# Editing a minibinder against a Neocallimastigaceae EF-hand protein

The target was an EF-hand domain-containing protein from Neocallimastigaceae, possibly one domain of it.

Target sequence: MTEVLSDAQIKRFQEVFKFYDKSNKNEITSNVYCDAVRTLGYVPNISELEEIKSKHKDKLNMDDFIVIMGRKINNNNSEEEIKEALSIFEDGNGNLNEKEFVHCMNSFGKLLKPNDVDEFLKEFERKNKKIPINDFKEKLIVQK

Starting minibinder: DDDDDDDDDDDEEVRRAARALRPQIREMILLLYRVRKLEAAGDDDAARELREWGMDAFEFFMENPAADYGDFLRARR

Predicted complex (target, then binder):
Amino acid sequence: MTEVLSDAQIKRFQEVFKFYDKSNKNEITSNVYCDAVRTLGYVPNISELEEIKSKHKDKLNMDDFIVIMGRKINNNNSEEEIKEALSIFEDGNGNLNEKEFVHCMNSFGKLLKPNDVDEFLKEFERKNKKIPINDFKEKLIVQK
Amino acid sequence: DDDDDDDDDDDEEVRRAARALRPQIREMILLLYRVRKLEAAGDDDAARELREWGMDAFEFFMENPAADYGDFLRARR
Repeated sequence: MTEVLSDAQIKRFQEVFKFYDKSNKNEITSNVYCDAVRTLGYVPNISELEEIKSKHKDKLNMDDFIVIMGRKINNNNSEEEIKEALSIFEDGNGNLNEKEFVHCMNSFGKLLKPNDVDEFLKEFERKNKKIPINDFKEKLIVQK
Repeated sequence: DDDDDDDDDDDEEVRRAARALRPQIREMILLLYRVRKLEAAGDDDAARELREWGMDAFEFFMENPAADYGDFLRARR
């Protein structure tokens, strides 16, 4: 389990825990855990909350938080989650809806310059002038 | 000095920039999907907070790649 987490990931979890452990008692409740998880960009799920309430008596310390987050990272970065997320951008013919993808990436905040998404898409091979959605999914499943 | 456009003269620089974007694009796709899951569950306040935190974090780390999450949290507040 711990060999899957990088030092940078562990540091990130520690900093978020410290931020929400406002009294410095090295404990957070399941309600506060929900806030911390959302801050990290994840969704709390019911099994995690039940674990915190039952096994940790609603007092989760830093080490246990990191363990739960380590399991969560392994589960939530799964091949299935990326595939489901990317299905949003299928065009009904088995290809990426490039205009919708570019629109969503550019509209989802101020995170990328307008050209960046178009340049990113140039990296993909095209069949009949379109990017097959399964090739797009495969490339984005590989974390590099 | 009558050039009407700046051309991208360095195809290797463009390819390097595209490769660097893959992790960022992946994170944005995951964030969007997770926000939509919360919205589908009826947790609209949680979805809004996740979107705001995720976008702020993503923007911060694009501008500050050597920073840690503690730096981000302090800068946000």

Every structure and binding outcome here came from computation, and none was measured.

## Helix 1 and the start of helix 3

Predicted effect on affinity, R22->H/R26->Y/Y69->I: detrimental. In helix 1, R22 had formed a salt bridge with target E123, and R26 had hydrogen-bonded to the backbone of target L140. Y69, in helix 3, had rested against target R12, V16, T39 and L40. The variant could not be placed reliably on the target, so its contacts were unknown and no single edit could be blamed. The starting design remained the template, the best design so far and the base for the next edits.

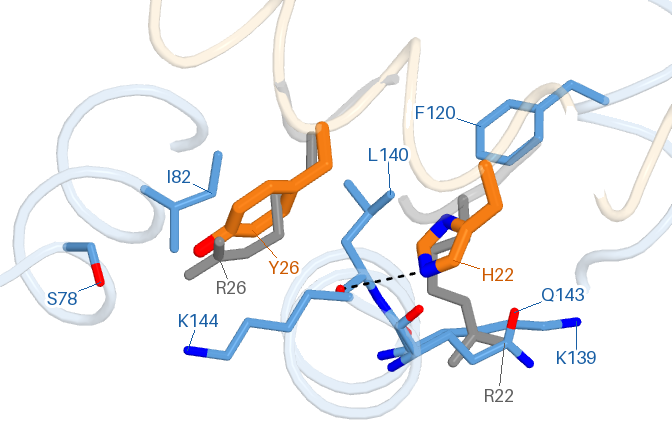
R22->H and R26->Y near target I82, F120, K139 and L140, with old side chains in gray, new ones in orange and target residues in blue. The close-ups each come from a single predicted structure, whose polar contacts are dashed; some don't hold up in repeat predictions, and the text doesn't count them.

A quick pass on L32->H suggested a gain in predicted binding. This helix 1 leucine had lain against target F108, whereas the histidine met target C104. Elsewhere, binder D43 gained a salt bridge with target R38, while I25 and Y69 lost touch with target F101 and L40, respectively. A flat, partly polar ring may have suited this spot better than a branched hydrocarbon. H32 entered the template.

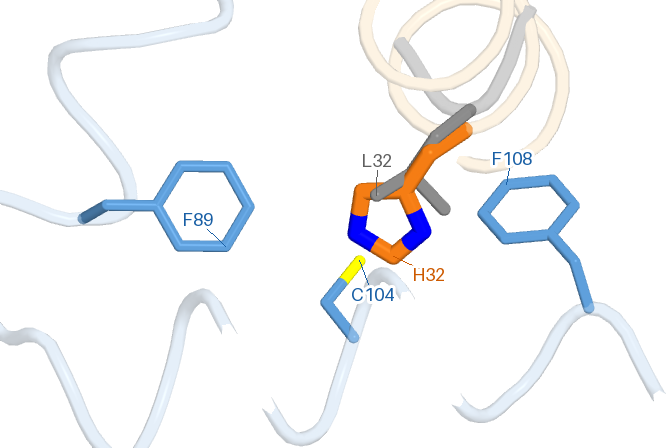
L32->H beside target F89, C104 and F108.

## Helix 2 and the loop before it

For the D43->A/A46->G/E59->D variant, we expected weaker binding than the template's. Alanine at loop position 43 gave up the salt bridge to target R38, and glycine at 46, in helix 2, only grazed that arginine. Farther along the helix, D59 kept the glutamate's contact with target L111. Binder E49 picked up a salt bridge to target R38, but M28 lost target L112. Glycine's tendency to loosen helices may have contributed, though the edits were not separated. None was kept.

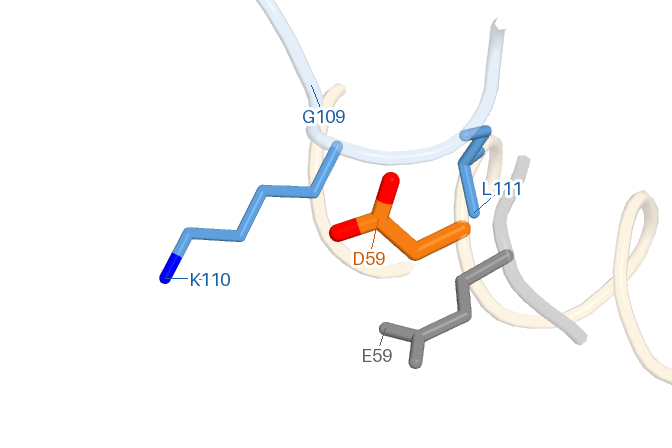
E59->D beside target G109, K110 and L111.

## Outer positions along the helices

With L21->R swapped in, the design became a weaker binder in the prediction. The helix 1 leucine had leaned on target D116, and arginine kept that contact while adding a salt bridge. Binder R22 also gained a hydrogen bond to the backbone of target K144. The added bonds did not explain the result, though an exposed ion pair may repay little of the cost of shedding water. L21 stayed.

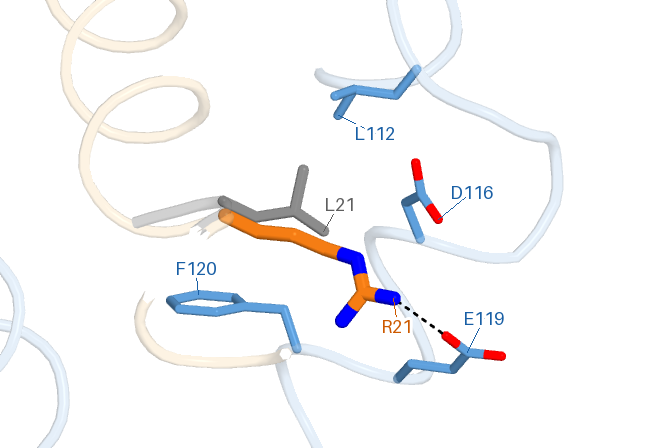
L21->R among target L112, D116, E119 and F120.

Effect on affinity, G70->A: none expected. Both residues at this helix 3 position only brushed target E15, so the added methyl found little to do. Binder R77 gained contact with target F19, and D43 lost its salt bridge to target R38. The template was unchanged.

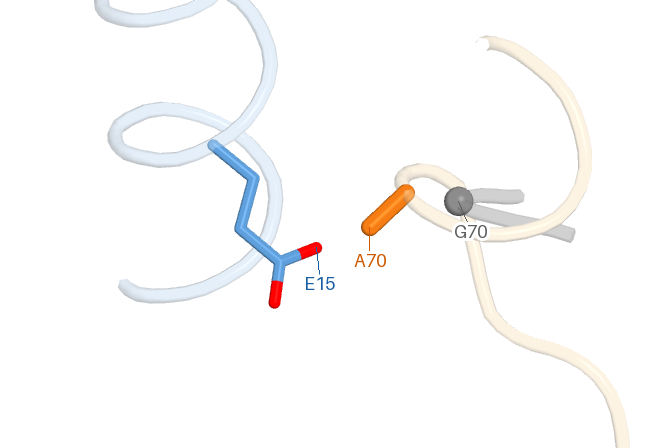
G70->A near target E15.

On a quick pass, E52->S seemed to help predicted binding. Neither the glutamate nor the serine at this helix 2 position made a lasting contact with the target. In helix 1, R22 gained target L140 and R36 gained target I88. The benefit was presumably indirect, perhaps from removing a negative charge near an acid-rich target. S52 was carried forward.

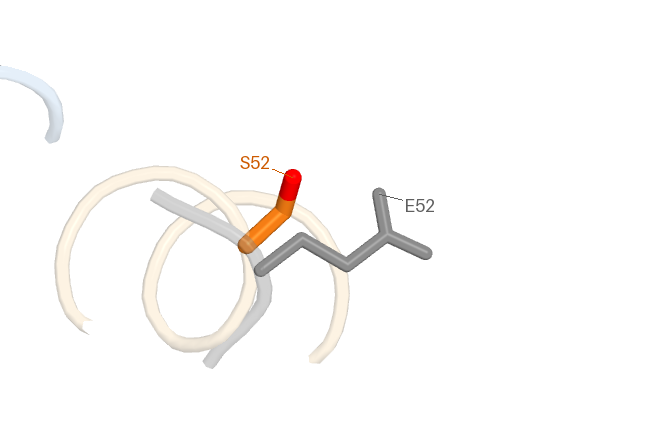
E52->S, with no target residue close enough to be drawn.

## Around target R38 and the hydrophobic patch

For the E49->N variant, binding was expected to fall below the template's. The helix 2 glutamate had sat near target D35, another negative charge. Asparagine removed that repulsion but scarcely reached target R38, and binder R34 and L50 lost their respective contacts with target V43 and R38. An acid here may have been worth more beside the arginine than it cost beside the aspartate. E49 stayed.

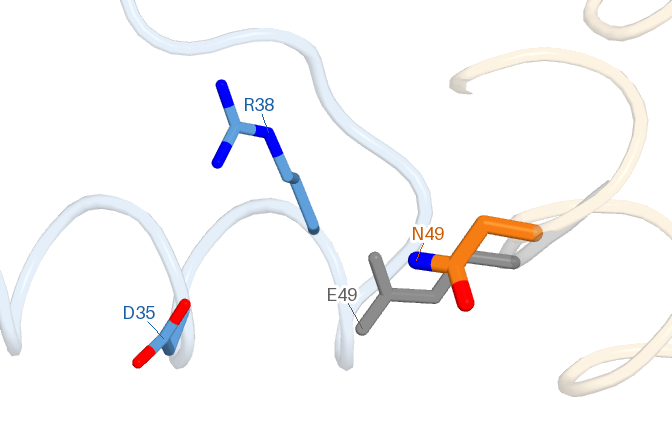
E49->N near target D35 and R38.

Swapping in I25->F/L38->I/D43->E left a binder predicted to be weaker. In helix 1, I25 had touched target F120, and phenylalanine extended to M105, L112 and V117 as well. Binder I38 preserved the contact with target V43, and loop residue E43 preserved the salt bridge to target R38. Binder M28 gained target L111, but F58 lost target F108. The larger ring may have crowded its neighbours, although it was never tested alone. The edits were dropped.

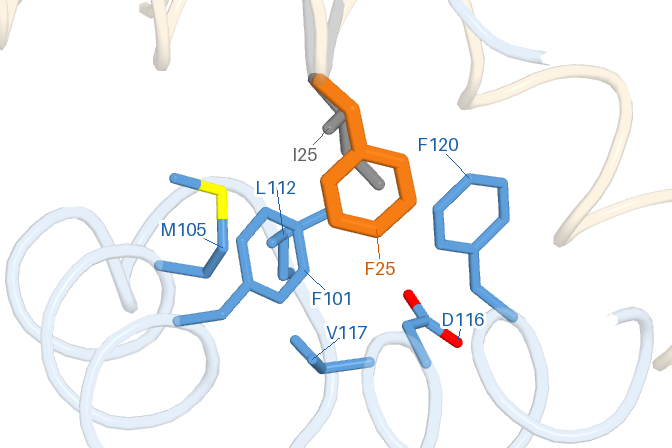
I25->F among target F101, M105, L112, V117 and F120.

Computed effect on affinity, Y33->H/A46->Q/A57->R: beneficial. In helix 1, histidine kept the tyrosine's contacts with target E81, E84 and A85, but gave up I88 and a hydrogen bond to E84. In helix 2, Q46 added a hydrogen bond to target R38, which alanine had merely touched. R57 hydrogen-bonded to the backbone of target T39, where alanine had made no consistent contact. Longer polar side chains plausibly suited these partners, but the gain belonged to the set. All three joined the template.

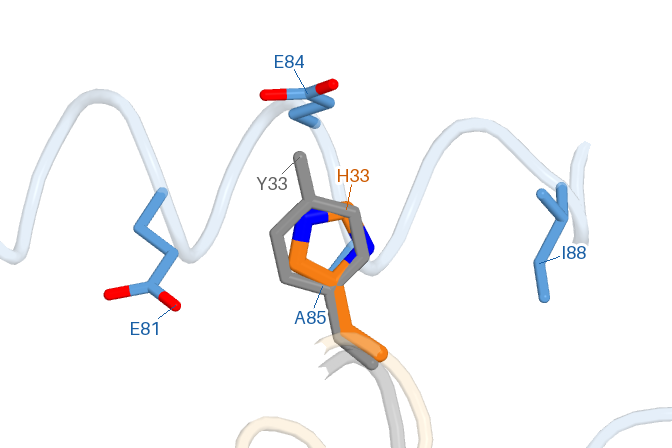
Y33->H beside target E81, E84, A85 and I88.

## The middle of helix 1 and its flanks

A quick pass on R26->W pointed to a loss in predicted binding. This helix 1 arginine had hydrogen-bonded to target S78 and the L140 backbone while touching I82 and Q143. Tryptophan lay against target S78, I82, L140 and I141 but made neither bond. The site seemed to prefer a flexible hydrogen-bond donor to an aromatic ring, consistent with the earlier variant containing Y26. R26 was retained.

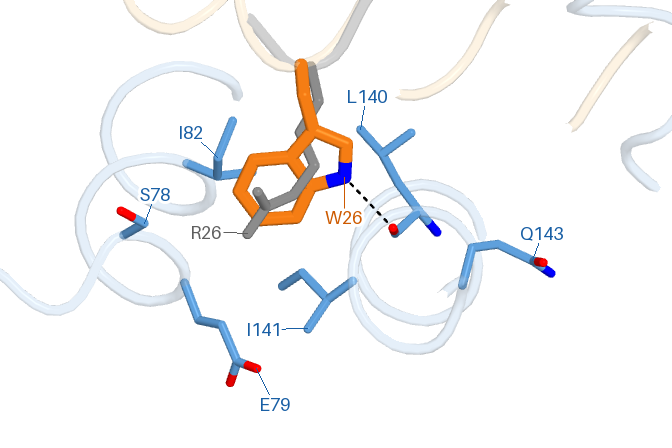
R26->W among target S78, I82, L140, I141 and Q143.

For the I29->V variant, we expected binding on par with the template's. Valine kept this helix 1 position's hydrophobic contacts with target L86, F101 and M105 and added A85. Binder I25 gained target F101, while D68 and Y69 lost contact with target E15. The pocket apparently accepted either branched side chain, and the template kept I29.

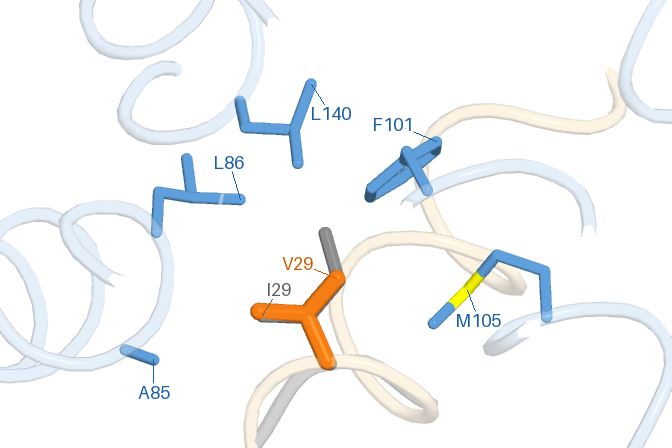
I29->V against target A85, L86, F101 and M105.

With Q24->M/R36->W/L73->E swapped in, modelled binding weakened. In helix 1, methionine at 24 was as marginal as glutamine, just skimming target L112, and tryptophan at 36 lost the arginine's contact with target I88. In helix 3, glutamate at 73 kept target F19 and T39 but lost V16. Binder Q46 also let go of target R38. A charge on that largely hydrophobic helix 3 contact was one plausible cost among several. The template stood.

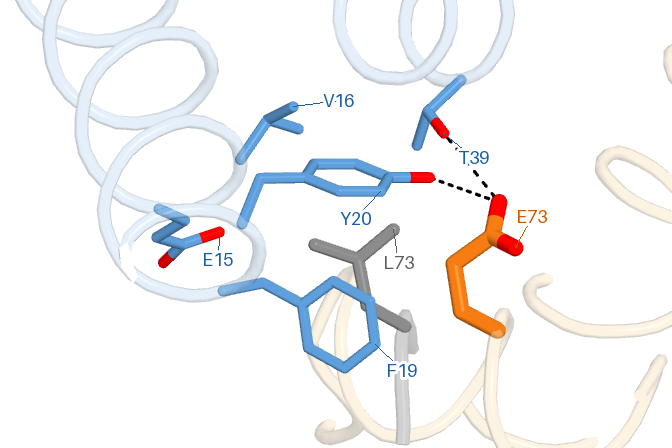
L73->E near target E15, V16, F19 and T39.

Predicted effect on affinity, H33->F: detrimental. Phenylalanine kept this helix 1 position's contacts with target E81, E84 and A85 and added I88. It was nonetheless a wholly nonpolar ring beside two glutamates, which the polar groups of histidine or the original tyrosine probably suited better. H33 stayed.

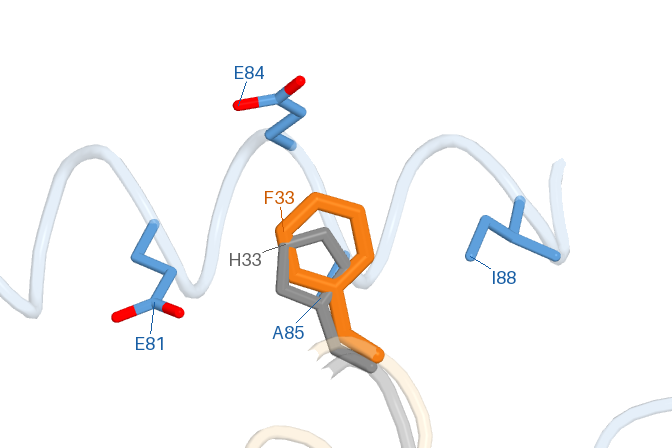
H33->F beside target E81, E84, A85 and I88.

## Helix 2 and the rim of helix 1

On a quick pass, R51->K looked neutral for predicted binding. The helix 2 arginine had only skimmed target S107, and lysine made no persistent contact. Binder I25 gained target F101. With the charge conserved and little contact to lose, the position seemed tolerant. R51 remained.

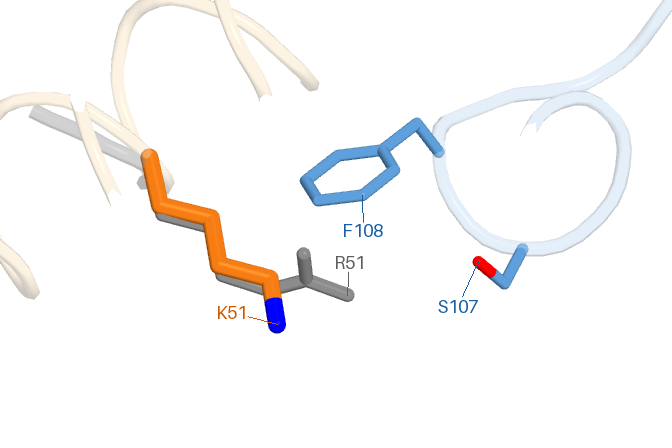
R51->K near target S107 and F108.

For the L21->Y/L30->N/E49->D variant, we expected far weaker binding than the template's. In helix 1, tyrosine at 21 traded target D116 and F120 for L112. Asparagine at 30 only grazed target I82, where leucine had rested against both E81 and I82. In helix 2, D49 kept the glutamate's salt bridge to target R38 and its closeness to D35. Binder H33 also lost target E81, and L73 lost target T39. Losing the two leucines seemed the likelier cause, though the edits were not isolated. All were discarded.

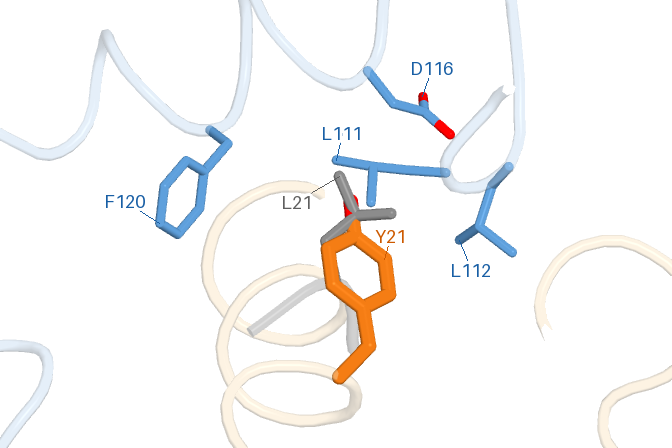
L21->Y among target L111, L112, D116 and F120.

Swapping in Q46->M left the design binding much like the template in the prediction. Methionine still lay along target R38 from helix 2 but could not keep the glutamine's hydrogen bond, and binder A18 lost target E123. That bond therefore appeared dispensable, at least when a side chain of similar length covered the arginine. Q46 was kept.

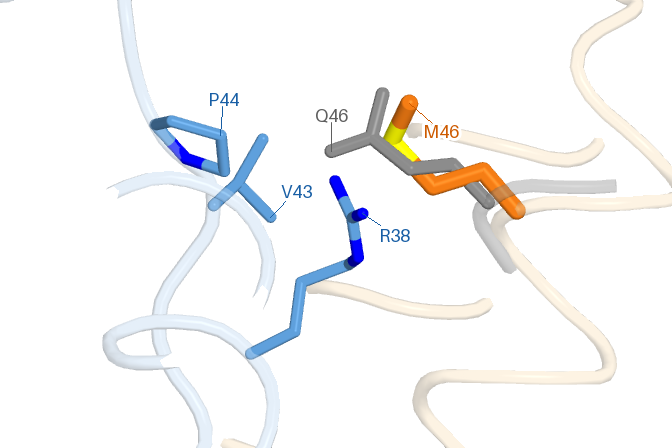
Q46->M near target R38, V43 and P44.

## Contacts around target E15 and L111

Computed effect on affinity, D68->S/Y69->M: beneficial. Loop residue D68 had placed a negative charge against target E15, which the neutral serine only brushed. In helix 3, methionine kept the tyrosine's contacts with target R12, E15 and V16, including a hydrogen bond from its own backbone to E15. It gave up target L40 and a hydrogen bond to the target T39 backbone. Relief of repulsion may have outweighed those losses, but neither edit was tried alone. Both entered the template.

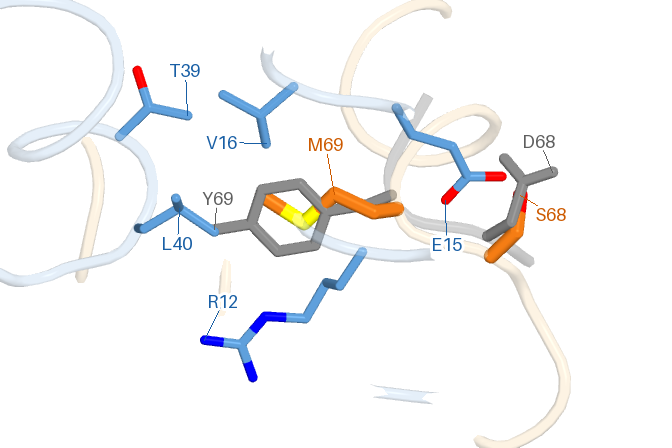
Y69->M and D68->S near target R12, E15, V16, T39 and L40.

A quick pass on I29->V/G70->A showed no real shift in predicted binding. Valine in helix 1 again held target L86, F101 and M105. Alanine in helix 3 kept the glycine's backbone hydrogen bond to target E15 and lay closer against it. Binder I25 gained target F101, and M62 lost target L111. Each edit had been neutral alone, and the pair was not adopted either.

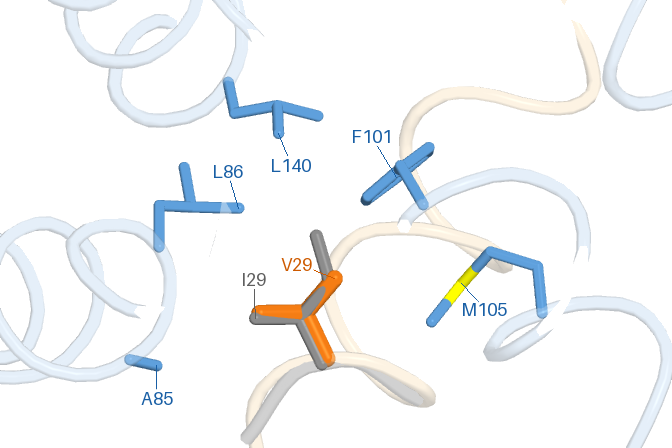
I29->V within reach of target L86, F101, M105 and L140.

For the F58->Y/E59->K variant, expected binding was weaker than the template's. Both helix 2 positions touched target L111 before and after, while binder V14 and A18 gained target K122 and F120, respectively. These contacts did not account for the decline. A hydroxyl beside the leucine, or the charge reversal, may have been unfavorable. The template kept F58 and E59.

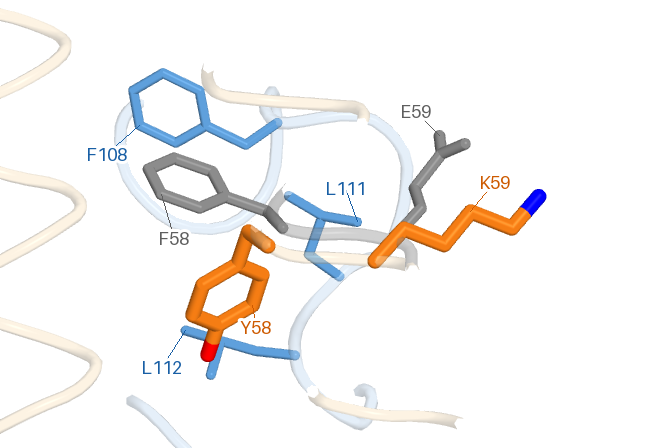
F58->Y and E59->K beside target F108, L111 and L112.

## The resulting interface

The best design carried L32->H/Y33->H/A46->Q/E52->S/A57->R/D68->S/Y69->M. It was predicted to bind far better than the start, with a confidently modelled interface.

Final sequence: DDDDDDDDDDDEEVRRAARALRPQIREMILLHHRVRKLEAAGDDDQARELRSWGMDRFEFFMENPAASMGDFLRARR

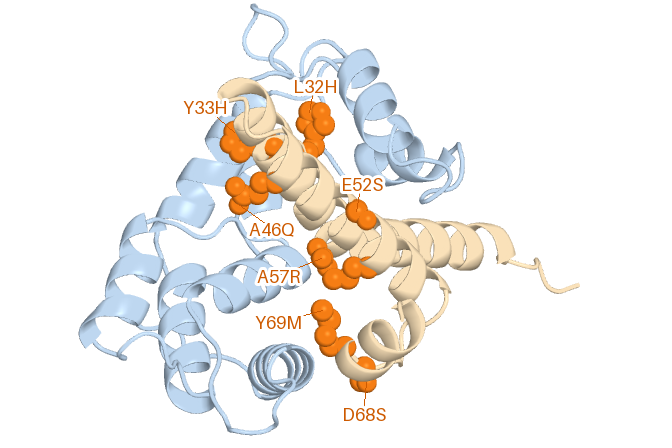
The whole final complex, with the target in pale blue, the binder in pale orange and the side chains that differ from the start as orange spheres.

The predictions favored a hydrophobic face on helix 1, with I25, M28 and I29 covering target L86, F101, M105, F108 and F120. Valine served equally well at 29, and the leucines at 21 and 30 appeared worth keeping. Around that face they favored polar side chains: R22 paired with target E123, R26 bonding to the target backbone, and histidines at 32 and 33 beside target C104 and the E81/E84 pair.

In helix 2, the favored design placed a long side chain at 46 and an acid at 49 against target R38, with R57 reaching the target T39 backbone and F58 against target L111. It had a small neutral residue at 52. Around helix 3, it had an uncharged residue at 68 near target E15, with hydrophobic M69 and L73 over target V16 and F19.

Single edits argued against arginine at 21, tryptophan at 26, phenylalanine at 33 and asparagine at 49. Combined edits cast less certain doubt on a larger ring at 25, a polar residue at 30 and a charge at 73. Extra contacts often came without better predicted binding, and matching each side chain's polarity and size to its surroundings seemed the better guide.